Biochemist: The target is a four helix bundle protein from Bacillales, with this sequence: MVKKKENIGNFRDLEVYRKALIFSNKIYRTVESYPSFERNNLVDQLRRASSSVYSNIAEGNANYYYRKEYDRLNTSIGSISECRAFLDMSVMQKYITKETYEYLDKEAEEIVKMLVGLMNRIERIEGEAS

The starting minibinder is: SEETGEEAVERFGELYRLIRSPLNAPNISRDFRRGLIEQLATLIAQIEDALRNRDLSPRDARRARRILADVRRLREEQERRLQ

Co-folded model of the target and the binder:
Amino acid sequence: MVKKKENIGNFRDLEVYRKALIFSNKIYRTVESYPSFERNNLVDQLRRASSSVYSNIAEGNANYYYRKEYDRLNTSIGSISECRAFLDMSVMQKYITKETYEYLDKEAEEIVKMLVGLMNRIERIEGEAS
Amino acid sequence: SEETGEEAVERFGELYRLIRSPLNAPNISRDFRRGLIEQLATLIAQIEDALRNRDLSPRDARRARRILADVRRLREEQERRLQ
């Protein structure tokens, strides 16, 4: 049986949401230095993918069903993975330094770990109900 | 500071592999595939520009042309998958 939440909290209280929002802001600032021909390519791709990370976290957390939150968190993992791929391309193109790349990639990895932790917690909650 | 022709061709190969790798994964989103296809188009333009405007050695030009052929082939394949 699909388990409903007793309460829908404020997604802004989730540490992973706050980190994902901050990460997206850093991406928005970082890509400002990219060449103008990337505006509708790599810049747009990174901005959209990074925004999708926190927006899916919020959408999932506001959902009444734990299973739906699980699915939204998994989509956020996909979005952060897209960011990591585009950052790999960014450093290879020399649009960012290796230092900036390593910093952003480490933040992305931390967000993945937190998302997986939340998904594991949901699995335990649903397992207890069965 | 300035990238040599040999270094540019090496970077083209690395970019091709970086773009190709996620395209081999199962179940990537349509938006992500589209974004990766756009990166293939960018790479094609960069290689074409290097072949036109850089003073590449004959060996480096041959390497660049081989990479270009591979990138074009992958782009065509991936565009079909979007349709």

Structural biologist: All the complexes here are computed models, and the binding outcomes are predictions drawn from them, not measurements.

Biochemist: Would the L15S, F32L, G35D variant bind more weakly than the starting design, or more strongly?

Structural biologist: Far more weakly, most likely. Binder L15 originally rests against target M92 and Q93, and binder F32 against target E82, A85 and F86. The variant has no reliable placement. Shrinking both hydrophobic side chains, while adding a charge near target F86, plausibly undermines the packing.

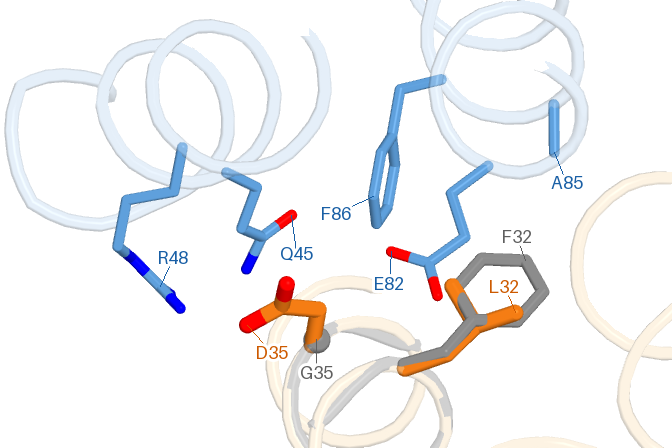
F32L and G35D overlaid on the starting pose, with old side chains gray, new ones orange, and target residues including Q45, E82 and F86 blue. Only one of the repeated predictions is pictured each time, with dashes for its possible hydrogen bonds; the discussion ignores those that don't recur across predictions.

Biochemist: Can I order E14G, L15M and E38R without worrying about losing binding?

Structural biologist: Yes, predicted binding improves, and this becomes the baseline. Binder M15 keeps leucine's contacts and adds target M89, which binder L18 now reaches too. G14 largely lets go of target M92, while R38 newly grazes target D44. Flexible methionine may fit the nonpolar patch better, though no mutation is tested alone.

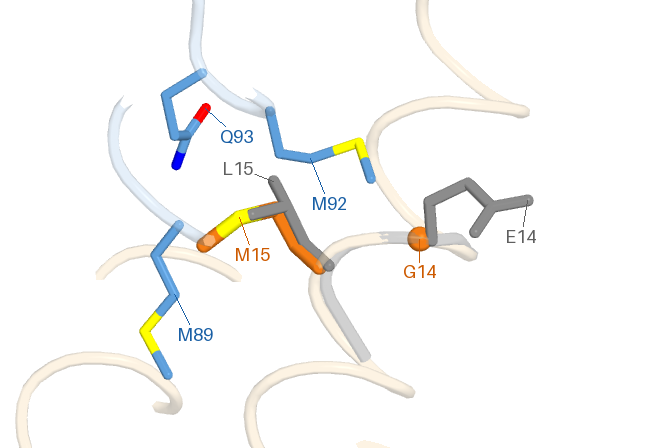
L15M and E14G beside target M89, M92 and Q93.

Biochemist: Briefly: R11Q, M15G, L18F and binding?

Structural biologist: They are predicted to impair it severely. Binder R11 normally hydrogen-bonds to target Q93, while M15 and L18 cover target M89 and M92. No dependable complex emerges, perhaps partly because glycine removes a packing side chain and loosens the helix.

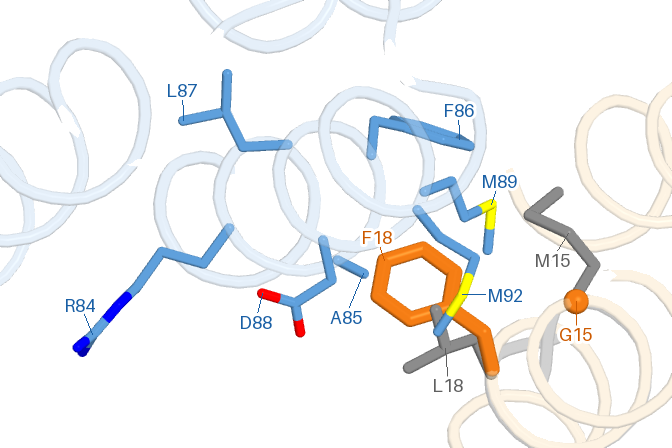
L18F and M15G overlaid on the baseline pose, near target D88, M89 and M92.

Biochemist: Would ordering R11M with L36M give me a better binder?

Structural biologist: No, a much worse one is expected, and its position on the target is uncertain. Binder L36 only brushes target F86 and M89, so I suspect R11M more: methionine is a poor substitute in arginine's hydrogen bond to target Q93.

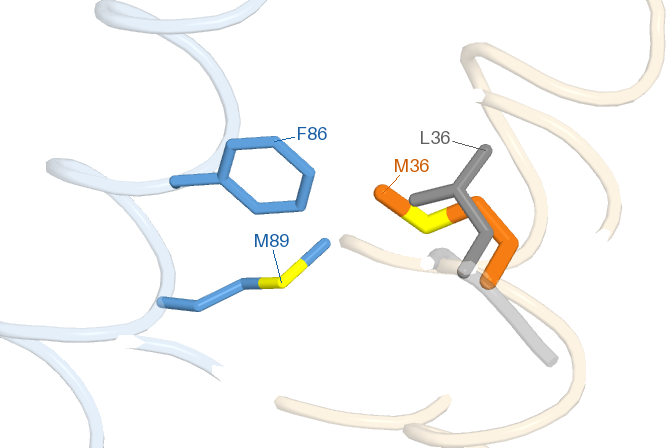
L36M beside target F86 and M89.

Biochemist: Could M15T and Q46W cost the binder some grip?

Structural biologist: Yes, the predicted grip loosens greatly, leaving no convincing arrangement. Threonine probably cannot span target M89, M92 and Q93 as binder M15 does, and bulky tryptophan replaces a glutamine that hydrogen-bonds to target Q93.

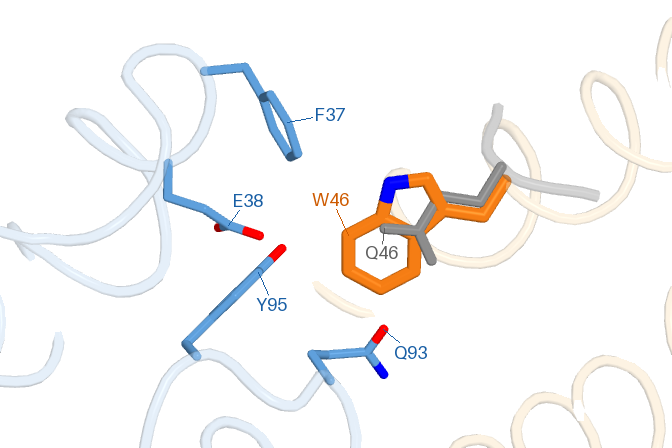
Q46W among target F37, E38, Q93 and Y95.

Biochemist: Does R11M with F32K improve binding, or is it a liability?

Structural biologist: It's a major predicted liability, with no trustworthy docking. The arginine that bonds to target Q93 goes again, and a charged lysine replaces the ring lying against target A85 and F86. Either could be responsible.

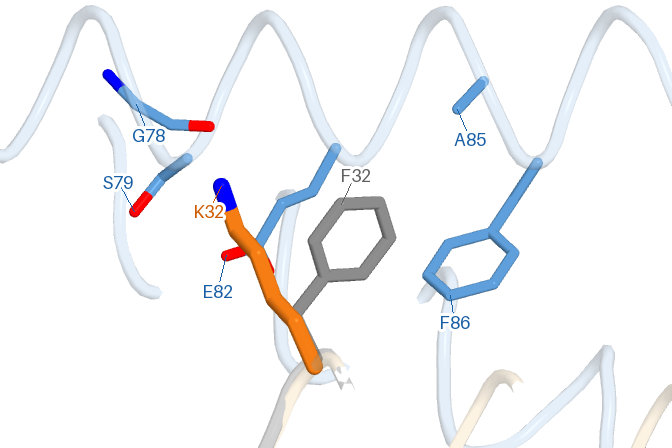
F32K overlaid on the baseline pose, near target E82, A85 and F86.

Biochemist: Would L18E with R38E bind more weakly than the baseline, or more strongly?

Structural biologist: Much more weakly, the prediction says, and the new contacts are unresolved. Binder L18 sits against target D88, M89 and M92, where glutamate would bring negative charge beside an aspartate and greasy methionines. R38E may also repel target D44.

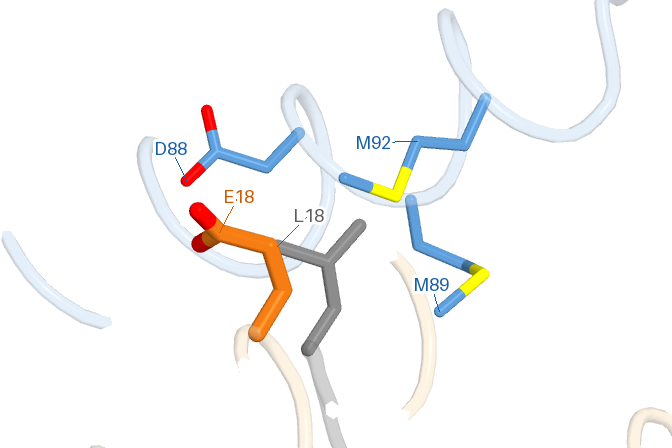
L18E beside target D88, M89 and M92.

Biochemist: Can I order R11Q and L18F without risking binding?

Structural biologist: No, predicted binding drops steeply. The binder finds no clear seat even with M15 retained, so this pair is damaging without M15G. Glutamine may be too short to reach target Q93, or phenylalanine too bulky for leucine's place against target M89 and M92.

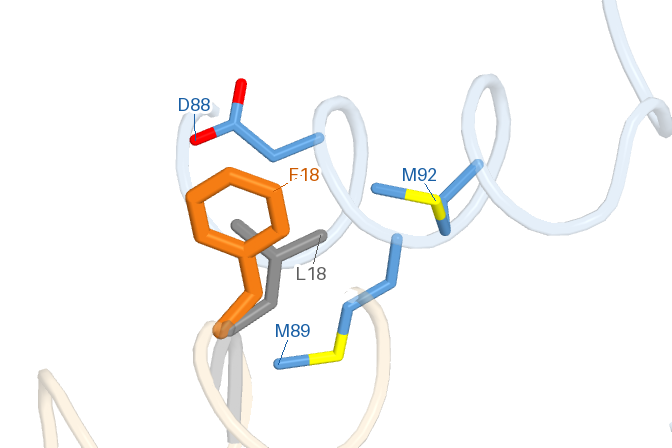
L18F overlaid on the baseline pose, beside target D88, M89 and M92.

Biochemist: In brief, what do Q39N and T42V do to binding?

Structural biologist: They improve it in the model, and both join the baseline. In binder helix 2, the shorter N39 keeps the hydrogen bond to target N41 and contact with M89, giving up target L42. V42 trades threonine's hydrogen bond to target N41 for packing against F37, and binder R11 now lies against target Q93. Valine resembles threonine in shape but is nonpolar, which may suit that aromatic neighbor.

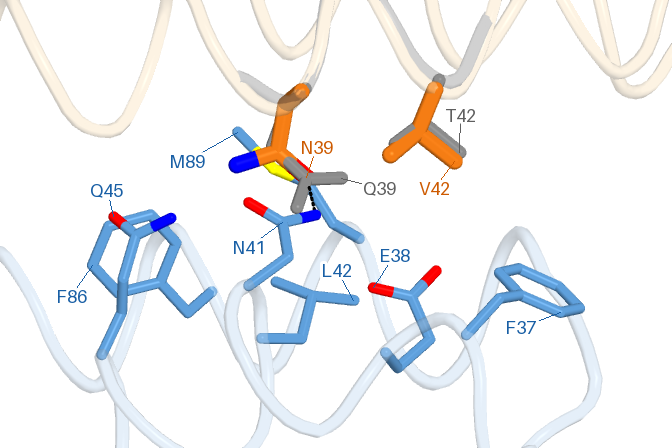
Q39N and T42V with target F37, N41, L42 and M89.

Biochemist: Would G35A, N39E and R63E give me a better binder than I have now?

Structural biologist: No, a far worse one is predicted. Binder A35 gains packing against target Q45 and F86, but glycine's backbone hydrogen bond to Q45 disappears. E39 still bonds to target N41, yet leaves M89 and sits near target E38, suggesting charge repulsion. Position 63, in binder helix 3, makes no lasting contact either way.

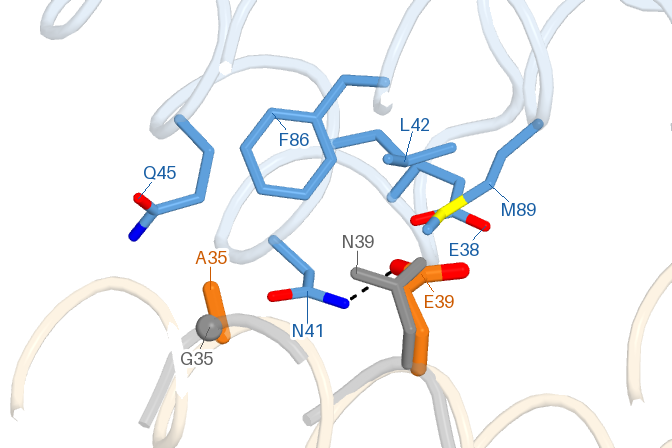
N39E and G35A with target E38, N41, Q45 and F86.

Biochemist: Could R11K and L18P loosen the grip?

Structural biologist: Yes, drastically in the prediction, which gives no credible binding geometry. Proline probably distorts binder helix 1 just where L18 meets target D88, M89 and M92. Lysine keeps arginine's charge but may not reproduce its hydrogen bond to target Q93.

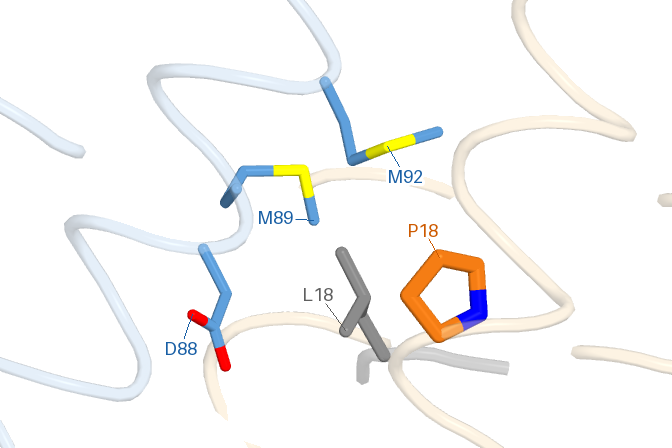
L18P beside target D88, M89 and M92.

Biochemist: Do V42A and Q46S improve binding, or are they a liability?

Structural biologist: A serious liability, as modeled. Binder A42 loses target F37 and only skims N41, while S46 loses the hydrogen bond to target Q93. Both seem too short. Binder N39 gains a bond to target Q45, but binder R38 loses one to the target's N40 backbone.

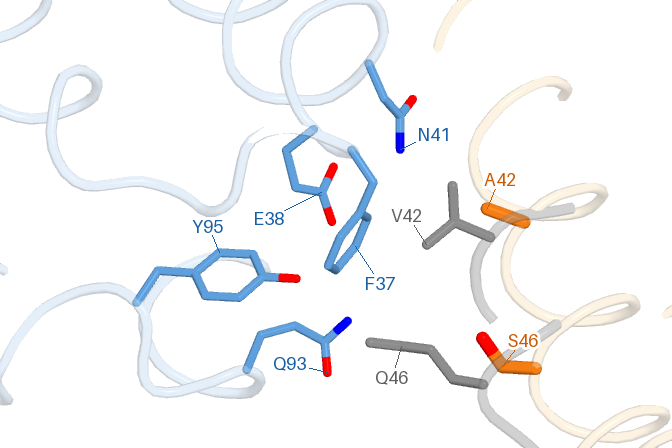
V42A and Q46S with target F37, N41 and Q93.

Biochemist: Would the R11K, S29D variant be weaker or stronger?

Structural biologist: Far weaker by prediction, with no settled orientation. Lysine lacks arginine's broad, hydrogen-bonding tip, which may matter against target M92 and Q93. However, binder loop residue S29 lies at the edge of target E82, where aspartate could be repelled, so this trial cannot separate the two.

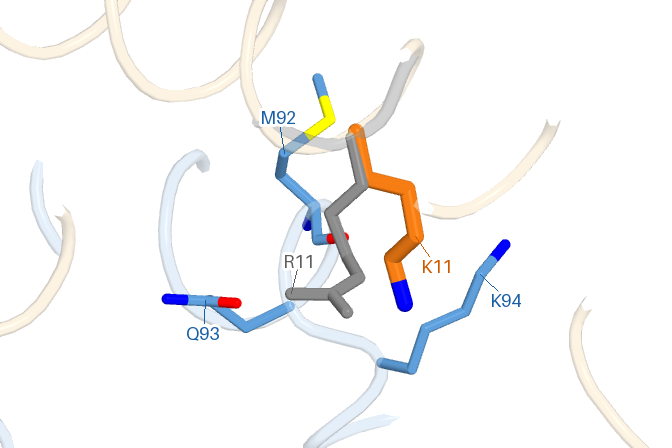
R11K overlaid on the baseline pose, beside target M92, Q93 and K94.

Biochemist: Can I order P22L and L68A without fear of losing binding?

Structural biologist: Yes, binding is expected to improve, and both enter the baseline. Binder P22 has no stable contact, whereas L22 reaches target A85. Binder R38 also settles against target Q45, and binder Q46 against target F37. Leucine may extend the hydrophobic face and regularize helix 1. Binder position 68 stays off the interface, so contacts don't reveal its contribution.

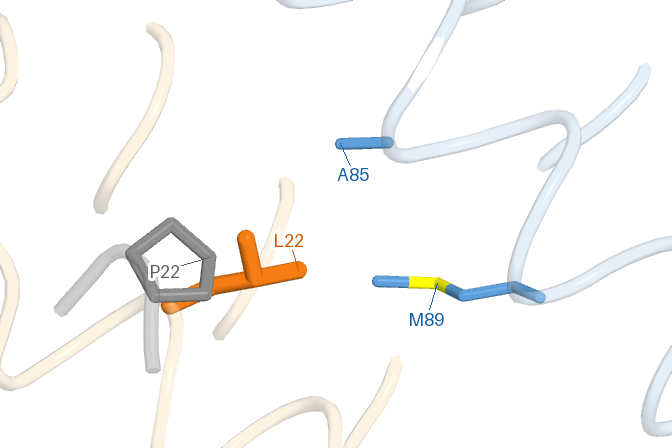
P22L beside target A85 and M89.

Biochemist: Briefly: R38G, N39R, R65E and binding?

Structural biologist: They badly impair predicted binding. Binder R39 gains a salt bridge with target E38, but G38 forfeits the one with target D44, along with the N40 backbone bond and Q45 packing. Binder I19 and V42 also lose target M89 and F37, respectively, while binder position 65 remains uninvolved. The new charge pair apparently cannot repay those losses.

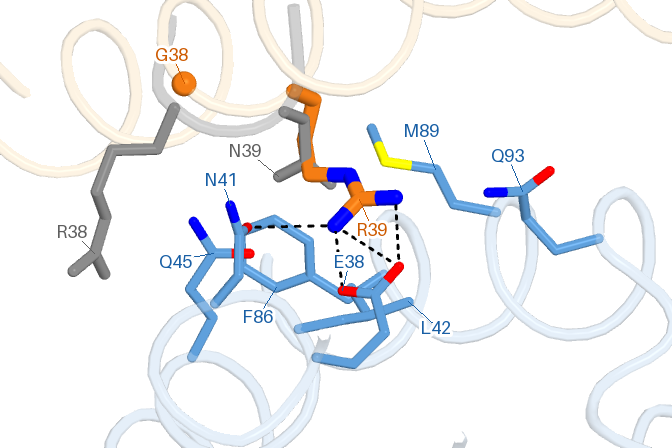
N39R and R38G with target E38, N41, Q45 and M89.

Biochemist: Would ordering M15I, F32I and Q46W get me a better binder?

Structural biologist: No, it is computed to be much worse, with no well-defined complex. Isoleucine is hydrophobic but branches near the backbone, so it may match neither methionine's reach across target M89 and M92 nor phenylalanine's fit against target F86. Tryptophan again replaces a partner of target Q93.

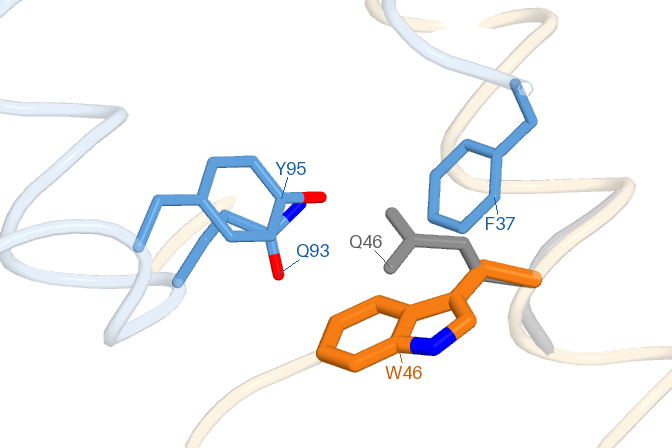
Q46W overlaid on the baseline pose, beside target F37, Q93 and Y95.

Biochemist: Could N39E and V42L cost some grip on the target?

Structural biologist: Yes, the modeled grip slackens sharply. Binder E39 keeps the bond to target N41 but again approaches the like-charged target E38. The binder's new leucine touches target N41 but loses valine's contact with F37. Binder G35 and R38 also lose their bonds to target Q45 and D44, suggesting helix 2 sits less well.

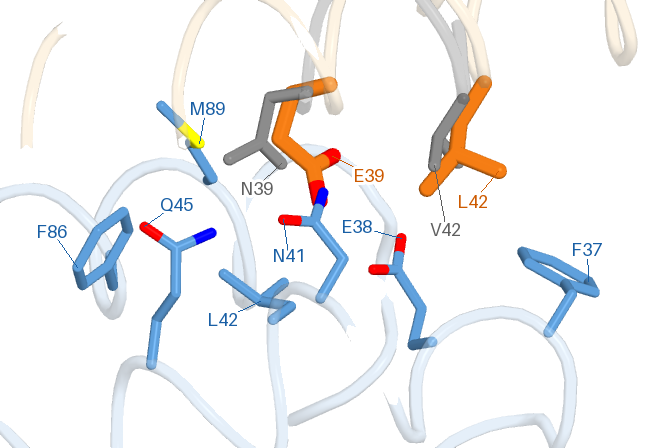
N39E and V42L with target F37, E38, N41 and M89.

Biochemist: Do E3Y, L18V and V42R help binding, or are they a liability?

Structural biologist: They're a large predicted liability, and the binder cannot be placed reliably. Its E3 hardly meets target K94, so the other mutations look likelier causes: valine shortens the reach toward target M89 and M92, and arginine puts a long, charged side chain beside target F37.

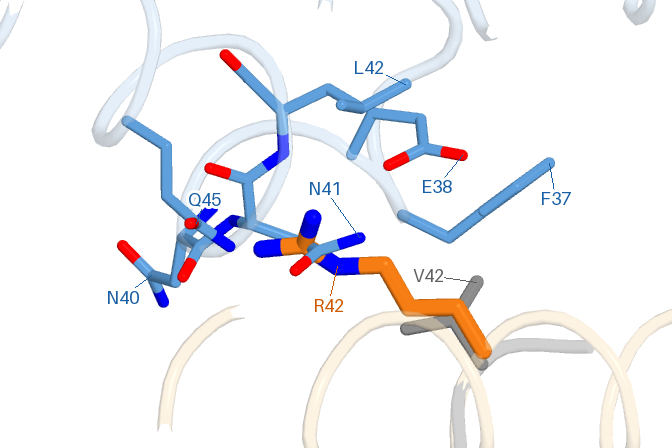
V42R overlaid on the baseline pose, near target F37, E38 and N41.

Biochemist: Would A8L with N39R bind more weakly or more strongly?

Structural biologist: Far more weakly, according to the model. Binder position 8 has no persistent contact before or after. R39 again pairs with target E38, but loses the hydrogen bond to target N41. Binder R38 loses its bridge to target D44, and binder R11 and I19 their packing against target Q93 and M89. Arginine's bulk may unsettle the surrounding interface.

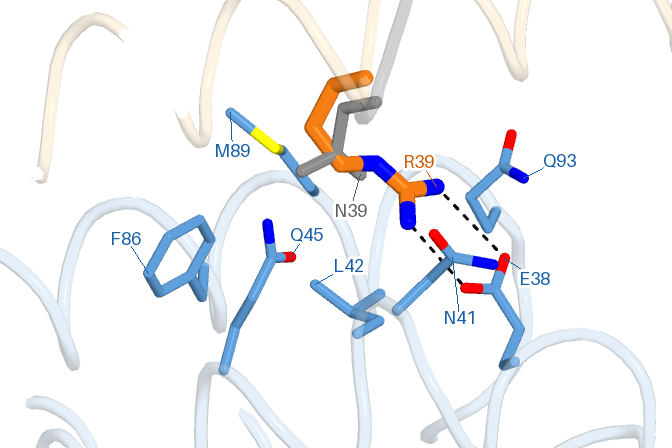
N39R with target E38, N41, L42 and M89.

Biochemist: Which design comes out best overall?

Structural biologist: The one carrying E14G, L15M, P22L, E38R, Q39N, T42V and L68A. It is predicted to bind far better than the start, with a confidently modeled interface: SEETGEEAVERFGGMYRLIRSLLNAPNISRDFRRGLIRNLAVLIAQIEDALRNRDLSPRDARRARRIAADVRRLREEQERRLQ

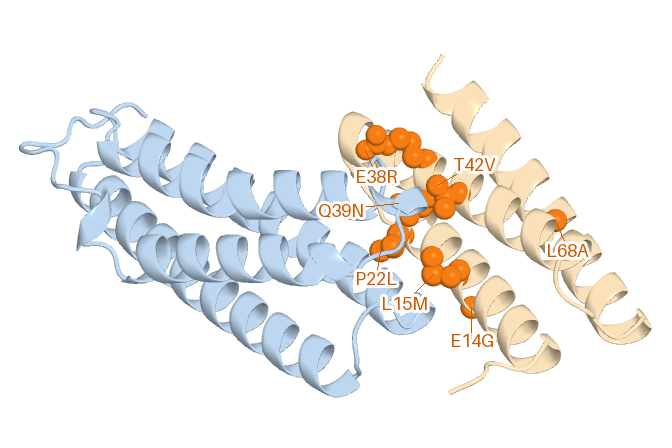
The whole final complex, with the target pale blue, the binder pale orange and side chains that differ from the start as orange spheres.

Biochemist: What does this target want from a binder?

Structural biologist: The predictions favor hydrophobic cover over target A85, F86, M89 and M92. The binder supplies it through flexible M15, aliphatic L18, I19 and L22, and aromatic F32, with compact V42 against target F37.

Around that patch, they favor polar side chains of the right length: binder R11 and Q46 hydrogen-bonding to target Q93, binder R38 pairing with target D44, and the short amide of binder N39 bonding to target N41. Glycine at binder position 35 seems to leave room for a backbone bond to target Q45.

They disfavor shrinking or charging the hydrophobic anchors, proline at binder position 18, tryptophan at 46 and replacing R11. Long charged residues at 39 fare poorly with either sign, even when a salt bridge forms. Because every trial combines mutations, each preference at a single position remains an inference.